Designing a nanobody against ribosomal protein uS17

The target is uS17, a protein of the small ribosomal subunit, from Candidatus Jorgensenbacteria. The binder is a 114-residue nanobody, numbered sequentially along its chain rather than by an antibody scheme. All structures and outcomes here are computed, and none has been checked by experiment.

Target sequence: MRKLKGTIVSDTMNRTRVIEITRTKKHRRYERYFTVTKRLKADDPKNEYKTGEAVVIEETRPLSKEKRWRVVARISNK

Starting nanobody: QVQLVETGGGLVQPGGSLRLSCTASGFTLRDYAVTWYRQAPGKQRELVAVIASRDGGANYTDSVRGRFTISRDNTKNMVYLQMNSLKPEDTAVYYCNVFAIGSWGQGTQVTVSS

Here is the predicted structure of the unmutated complex.
Amino acid sequence: MRKLKGTIVSDTMNRTRVIEITRTKKHRRYERYFTVTKRLKADDPKNEYKTGEAVVIEETRPLSKEKRWRVVARISNK
Amino acid sequence: QVQLVETGGGLVQPGGSLRLSCTASGFTLRDYAVTWYRQAPGKQRELVAVIASRDGGANYTDSVRGRFTISRDNTKNMVYLQMNSLKPEDTAVYYCNVFAIGSWGQGTQVTVSS
């Protein structure tokens, strides 16, 4: 079961949060590393996680066409 | 080495305005979400605003929505927080943060006082 860490960039949708995940990837053709940021939708059925929070999301079976993740924890930002 | 530096704080009267700047060195801010936090004495650090990477949108906590605007200038590798209609409750040290980088600057003090 995959988990990713990222930042909530939108909490405007009911029961859904948009998270940005930033990763380093290897360019297949040039054998070089670069940064990739993806936006993923995650379930938050209690609307408990808010814009700007760092969170852990966990892969789930599809909840809708675009929603394959759920928010499972807040990351302490000390 | 990577670094975030906040500037633009100061003393301002209620109803006034300030623009804070967050400058990055050692990495490209365009590729990351950037979050503003603030911390008043004796209180926990609280979220203020976030701007998504690249051309993504901005979002705010309820207490600042309509008064503050977060924006970015990718040519200068900077993010701004325009603060209008300032209230004494906005008095705090303000920090910018990029979660993926994991470091904090020293912050910039904003004081709203008669």

The site is mostly a surface of strands, including the target's Thr7, Val9, Glu20, Thr22, Thr35, Thr37, Arg39 and Gly52, with Thr51 and Asn77 in loops. The nanobody meets it with all three CDR loops and some framework residues. Each variant is made from the running best and compared with it.

1. What happens when the starting design takes A33P in CDR1 and F99H in CDR3? Result: Computed binding goes up, and this variant becomes the running best. Pro33 keeps alanine's contact with the target's Thr7 and also reaches Glu20. Phe99 lies against the target's Lys5, Gly6, Ala54 and Ile75, whereas His99 rests on Glu53 and Ala54 and hydrogen-bonds to Thr7. The binder's Asp31 also picks up the target's Thr35. A polar ring may suit this surface and proline may steady the loop, but neither mutation is tested alone.

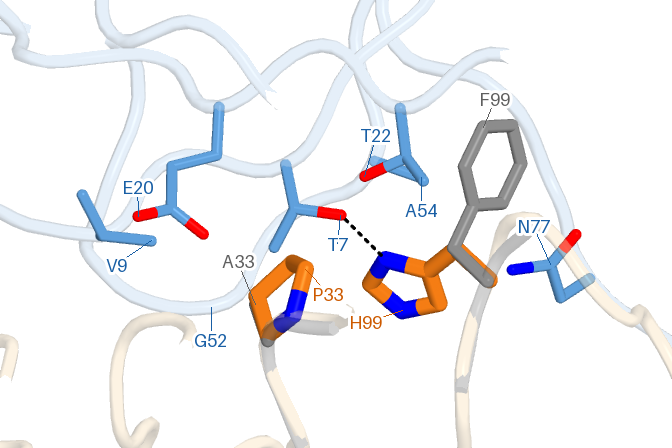
F99H and A33P near the target's Thr7, Glu20 and Ala54, with old side chains in gray, new ones in orange and target residues in blue. Each close-up shows one of several predicted models, with close polar atoms joined by dashes; the text counts only contacts that most of the models share.

2. How does CDR1 respond to Y32F and P33N? Result: The pair is predicted to destabilize the complex severely. In the running best, Tyr32 leans on the target's Thr22, and Pro33 on Thr7 and Glu20. The variant cannot be placed reliably, so its contacts are unknown. Losing the tyrosine hydroxyl, the rigid proline ring or both could be responsible.

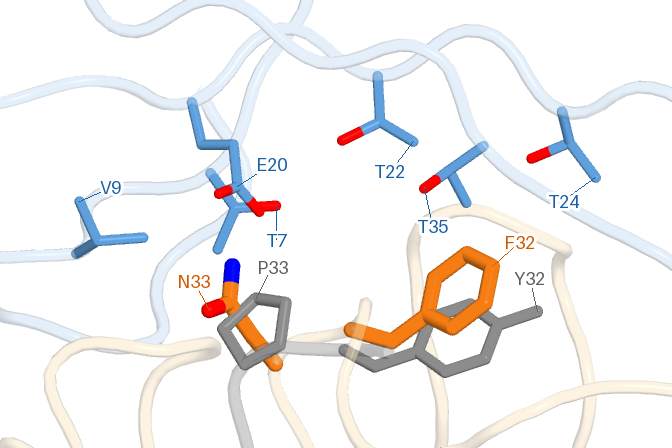
P33N and Y32F with the target's Thr7, Glu20 and Thr22.

3. What does V50G do in CDR2? Result: Computed binding goes down sharply. Val50 covers the target's Val9, Thr51 and Gly52, while glycine only grazes Thr51, and the binder's Asn59 slips off Ser10. New hydrogen bonds, from the binder's Asp31 to the target's Thr35 and from the binder's Thr35 to the Gly52 backbone, do not compensate. Valine's nonpolar bulk probably fills a space that glycine leaves empty.

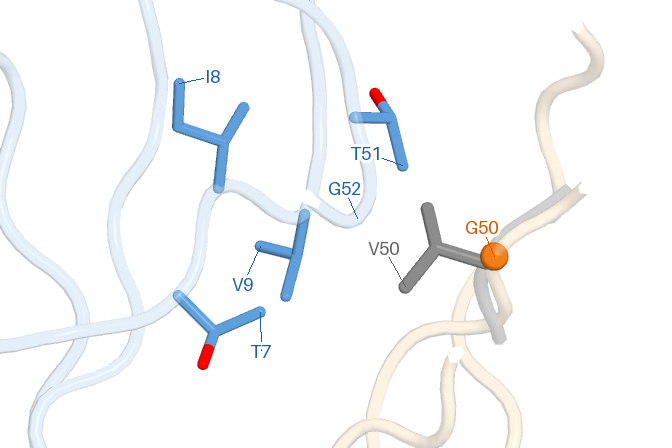
V50G with the target's Val9, Thr51 and Gly52.

4. How do P33S in CDR1 and S53A in CDR2 fare? Result: This variant is far inferior by the score. No dependable binding arrangement emerges. In the running best, Ser53 hydrogen-bonds to the target's Glu20 and Arg39 through its backbone, and to Glu20 through its hydroxyl. Alanine cannot make that last bond, and serine at 33 lacks the ring that meets Thr7 and Glu20. Either loss may matter.

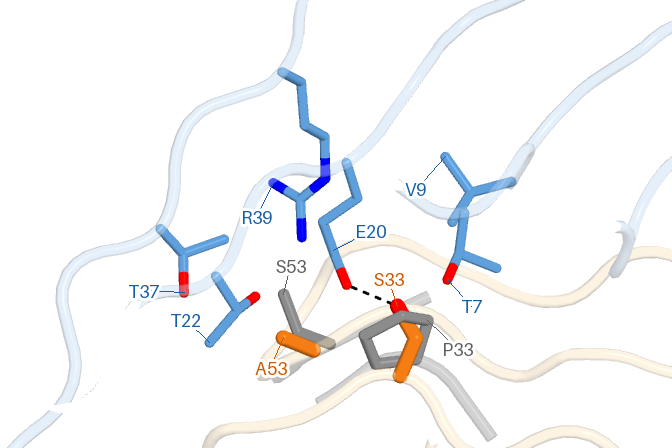
P33S and S53A with the target's Thr7, Glu20 and Arg39.

5. What comes of V50A in CDR2 with N97Y in CDR3? Result: Together they are expected to hurt. Ala50 keeps the target's Thr51 but loses Val9 and Gly52. Tyr97 reaches the target's Asn77, where Asn97 has no stable contact in the running best, and the framework's Tyr37 and Trp104 gain hydrogen bonds to the target backbone. As with glycine, thinner packing at 50 is a plausible cause, though the tyrosine's share is unknown.

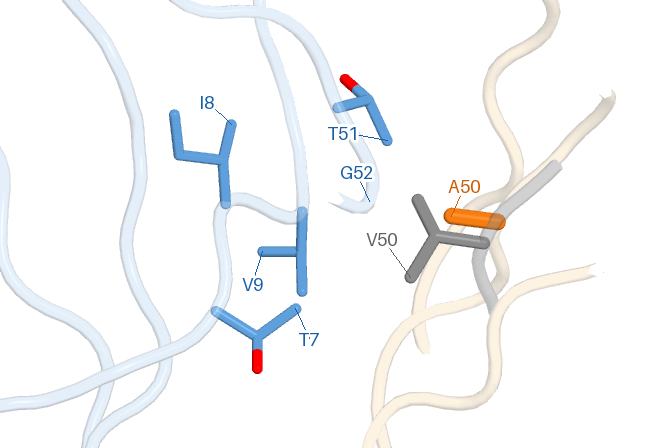
V50A with the target's Val9, Thr51 and Gly52.

6. What if D31Q in CDR1 accompanies S53D in CDR2? Result: The combination is predicted to be highly damaging. Asp31 normally touches the target's Thr35 and bonds through its backbone to Thr37, but this variant has no trustworthy pose to inspect. Aspartate at 53 would replace a hydrogen-bond donor with a negative charge beside the target's Glu20. Repulsion is a reasonable guess, without ruling out an effect of Gln31.

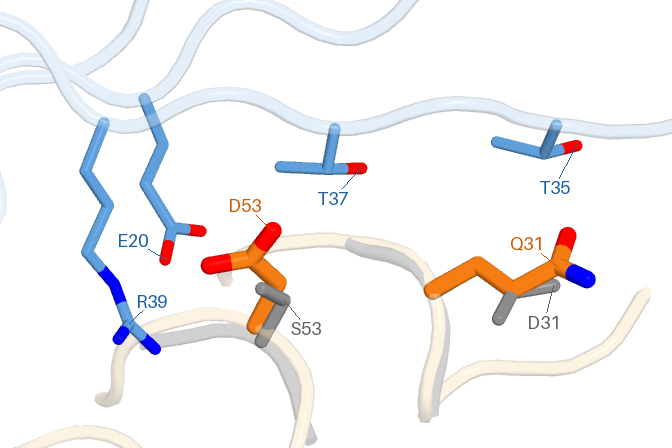
S53D and D31Q, laid onto the earlier design's pose, with the target's Glu20, Thr35, Thr37 and Arg39.

7. And what if the same positions take D31L and S53T? Result: The pair is predicted to stabilize the complex, and both mutations join the running best. Leu31 retains aspartate's contacts with the target's Thr35 and Thr37. Thr53 preserves serine's hydrogen bonds and, with its extra methyl group, adds packing against Glu20 and Thr37. Nearby, the binder's Asp55 forms a salt bridge with the target's Arg39. The binder's Arg54 bonds to the Thr37 backbone, although it also comes close to the like charge of Arg39. CDR2 appears to sit more snugly.

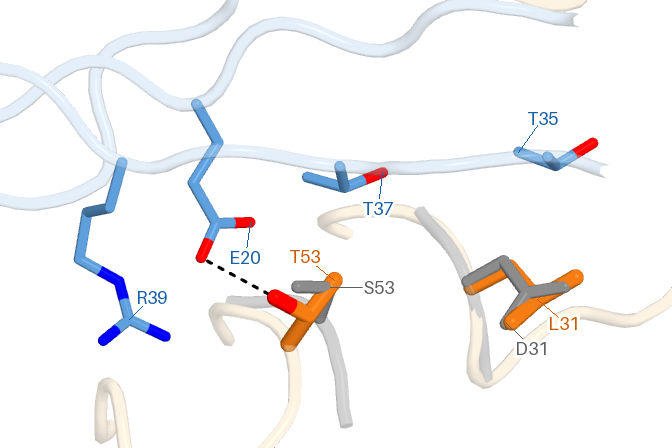
S53T and D31L with the target's Glu20, Thr35, Thr37 and Arg39.

8. What is the effect of P33K in CDR1 and G56H in CDR2? Result: Computed binding goes down steeply. The variant finds no convincing placement. A long, charged lysine may not fit where proline nestles against the target's Thr7 and Glu20. Gly56 only brushes Arg39, yet histidine there could restrict the shape of the loop.

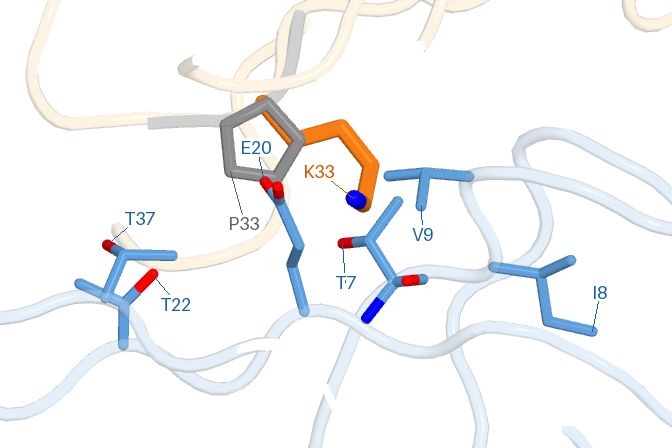
P33K, laid onto the earlier design's pose, with the target's Thr7, Val9 and Glu20.

9. How does T35L, at the end of the binder's CDR1, perform? Result: It is predicted to be advantageous and is carried into the running best. The old threonine touches the target's Gly52, while leucine spans both Gly52 and Thr7. The binder's Val50 gives up Gly52, and Asn59 gives up Thr51. The larger nonpolar side chain seems to fill this space well enough to outweigh those losses.

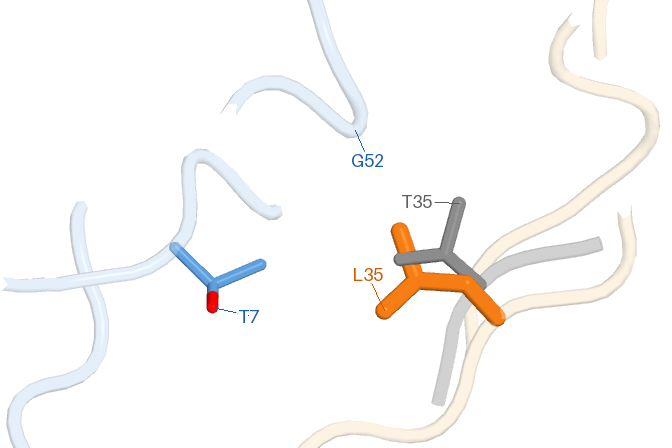
T35L with the target's Thr7 and Gly52.

10. What follows from A52V and T53L, side by side in CDR2? Result: They are expected to hurt badly. The binder's Ala52 sits against the target's Val9, where valine might be crowded, and leucine cannot reproduce the side-chain hydrogen bond from Thr53 to Glu20. Both explanations are tentative, because the variant yields no reliable complex.

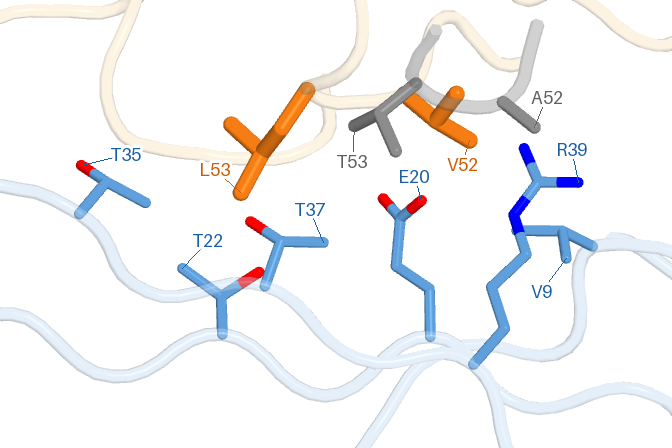
T53L and A52V with the target's Val9, Glu20, Thr37 and Arg39.

11. Where do L31A in CDR1 and R54H in CDR2 lead? Result: The variant is inferior by the score. Ala31 keeps leucine's contacts with the target's Thr35 and Thr37, and the binder's Pro33 gains Val9. His54 has no lasting contact, so arginine's closeness to the target's Arg39 disappears along with its bond to the Thr37 backbone. That bond may be worth more than the repulsion costs, although the smaller residue at 31 could also contribute.

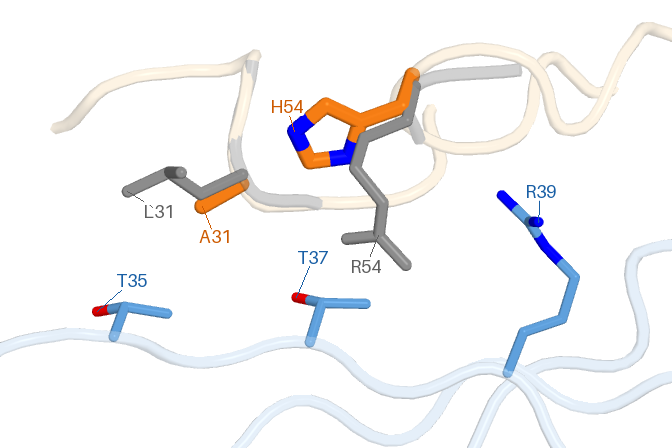
L31A and R54H with the target's Thr35, Thr37 and Arg39.

12. What about L31P in CDR1 with G56T in CDR2? Result: These mutations are predicted to destabilize the complex. Pro31 keeps the contacts of Leu31 and adds a backbone hydrogen bond to the target's Thr22, and Pro33 reaches Val9. Thr56 loses glycine's faint touch on Arg39. Elsewhere, the binder's Leu35 leaves Thr7, Thr53 loses its backbone bond to Arg39, and Arg54 loses its bond to Thr37. Either mutation may have shifted the loops.

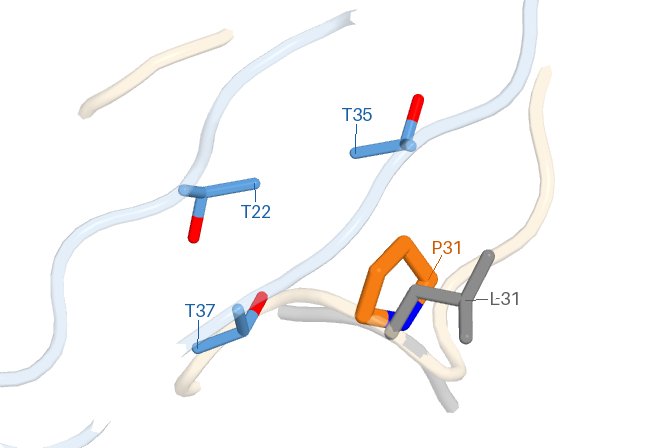
L31P with the target's Thr22, Thr35 and Thr37.

13. How does CDR2 take V50Y and N59R? Result: The pair is predicted to be severely damaging. No credible pose remains. In the running best, Val50 lies on the target's Val9 and Thr51, while Asn59 bonds to the Val9 backbone and rests on Ser10. Both replacements are much larger and may not fit, and arginine adds positive charge toward an already basic protein.

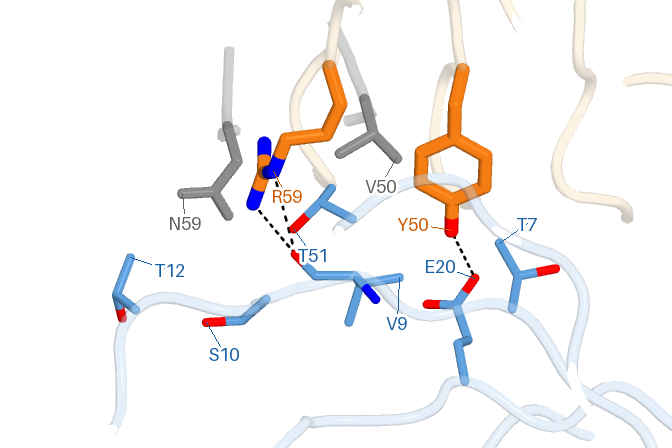
V50Y and N59R with the target's Val9, Ser10 and Thr51.

14. What does T53S, a return to serine, do alone? Result: Computed binding goes down. Ser53 keeps the hydrogen bonds to the target's Glu20 and Arg39 but loses the packing on Glu20 and Thr37. The binder's Arg54 lets go of Thr37 and Asn59 of Ser10, though Pro33 gains Val9. This isolates the value of threonine's methyl group and suggests that it contributes to the gain in variant 7.

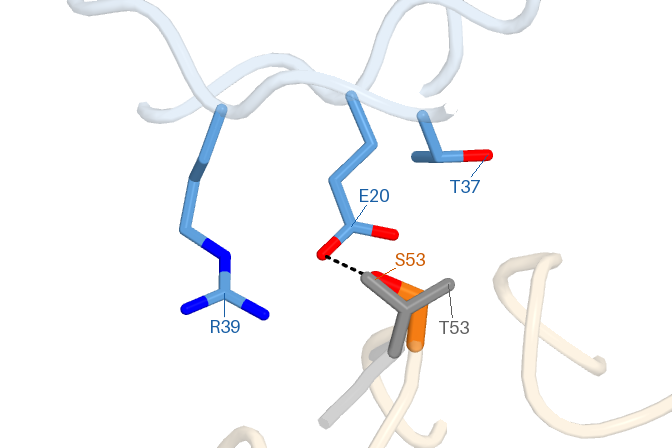
T53S with the target's Glu20, Thr37 and Arg39.

15. How does T53H compare at the same position? Result: Histidine is expected to hurt. It still packs against the target's Glu20 and Thr37 and bonds to Glu20, and it now reaches Arg39 through its side chain instead of its backbone. The binder's Pro33 gains Val9 and His99 bonds to Asn77, but Arg54 again loses its bond to Thr37. Threonine's compact shape may position the neighboring arginine better than either serine or histidine does.

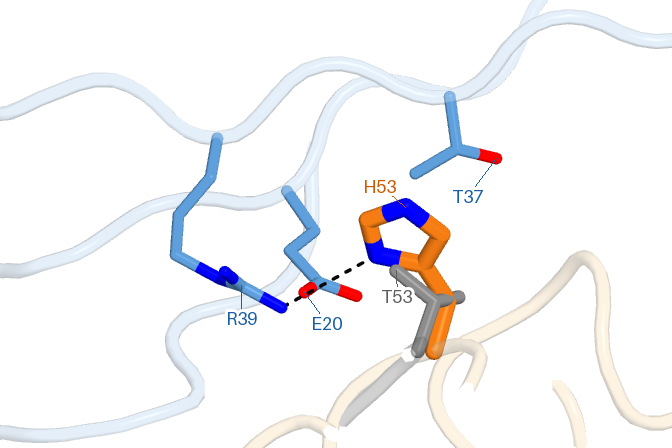
T53H with the target's Glu20, Thr37 and Arg39.

16. What happens with R54N in CDR2 and H99G in CDR3? Result: By the score, this variant is greatly inferior. Asn54 loses arginine's bond to the target's Thr37 and only skims Arg39. His99 by now rests on the target's Thr7 and Ala54 and bonds to the Gly52 backbone, whereas glycine keeps just a trace of contact with Thr7. The binder's Pro33 also comes away from Thr7. Two parts of the interface thin out at once, so the cost cannot be divided between them.

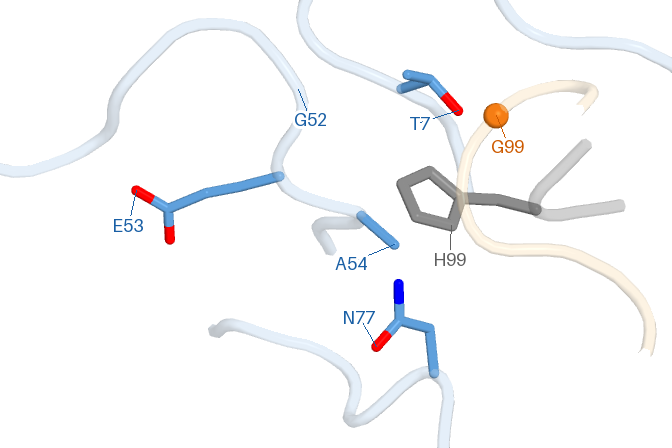
H99G with the target's Thr7, Gly52 and Ala54.

17. What does Y32I do in CDR1? Result: The mutation is predicted to be damaging. Tyr32 now spans the target's Thr22 and Thr35, but isoleucine reaches only Thr22, and a new contact between the binder's Pro33 and Val9 does not make up for it. Tyrosine's longer reach probably suits the spacing of these threonines.

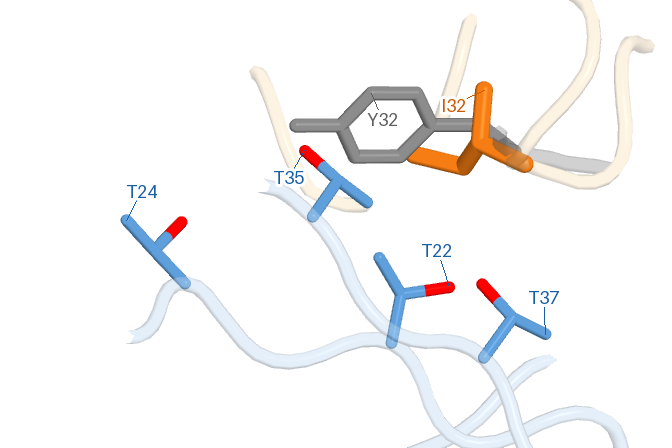
Y32I with the target's Thr22 and Thr35.

The overall best is variant 9, carrying D31L, A33P, T35L, S53T and F99H. Its computed binding is far above that of the starting design, and its interface is predicted with confidence.

Final nanobody: QVQLVETGGGLVQPGGSLRLSCTASGFTLRLYPVLWYRQAPGKQRELVAVIATRDGGANYTDSVRGRFTISRDNTKNMVYLQMNSLKPEDTAVYYCNVHAIGSWGQGTQVTVSS

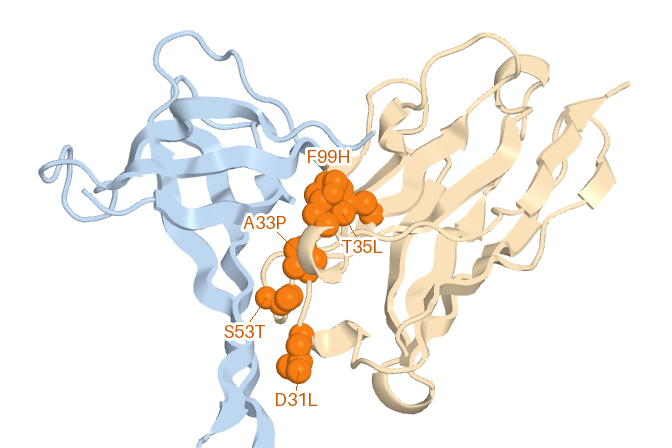
The whole final complex, with the target in pale blue, the binder in pale orange and side chains that differ from the start as orange spheres.

For this target, the predictions favor close packing across the strands, secured by hydrogen bonds. The clearest preferences come from single mutations: a tyrosine at binder position 32 spanning the target's Thr22 and Thr35, a leucine at 35 over Thr7 and Gly52, a valine at 50 over Val9 and Thr51, and a threonine at 53 that both bonds to and packs against Glu20.

With less direct support, they favor the binder's Pro33 and His99 around the target's Thr7, Leu31 on Thr35, a small Ala52 on Val9, and Arg54 and Asn59 bonding to the target backbone. The binder's Asp55 complements Arg39. The changes to avoid are shrinking the side chains at 32, 50 or 99 and replacing Thr53. Replacing Pro33 or adding bulk at 50, 52, 56 or 59 also looks risky, although those changes are seen only in pairs.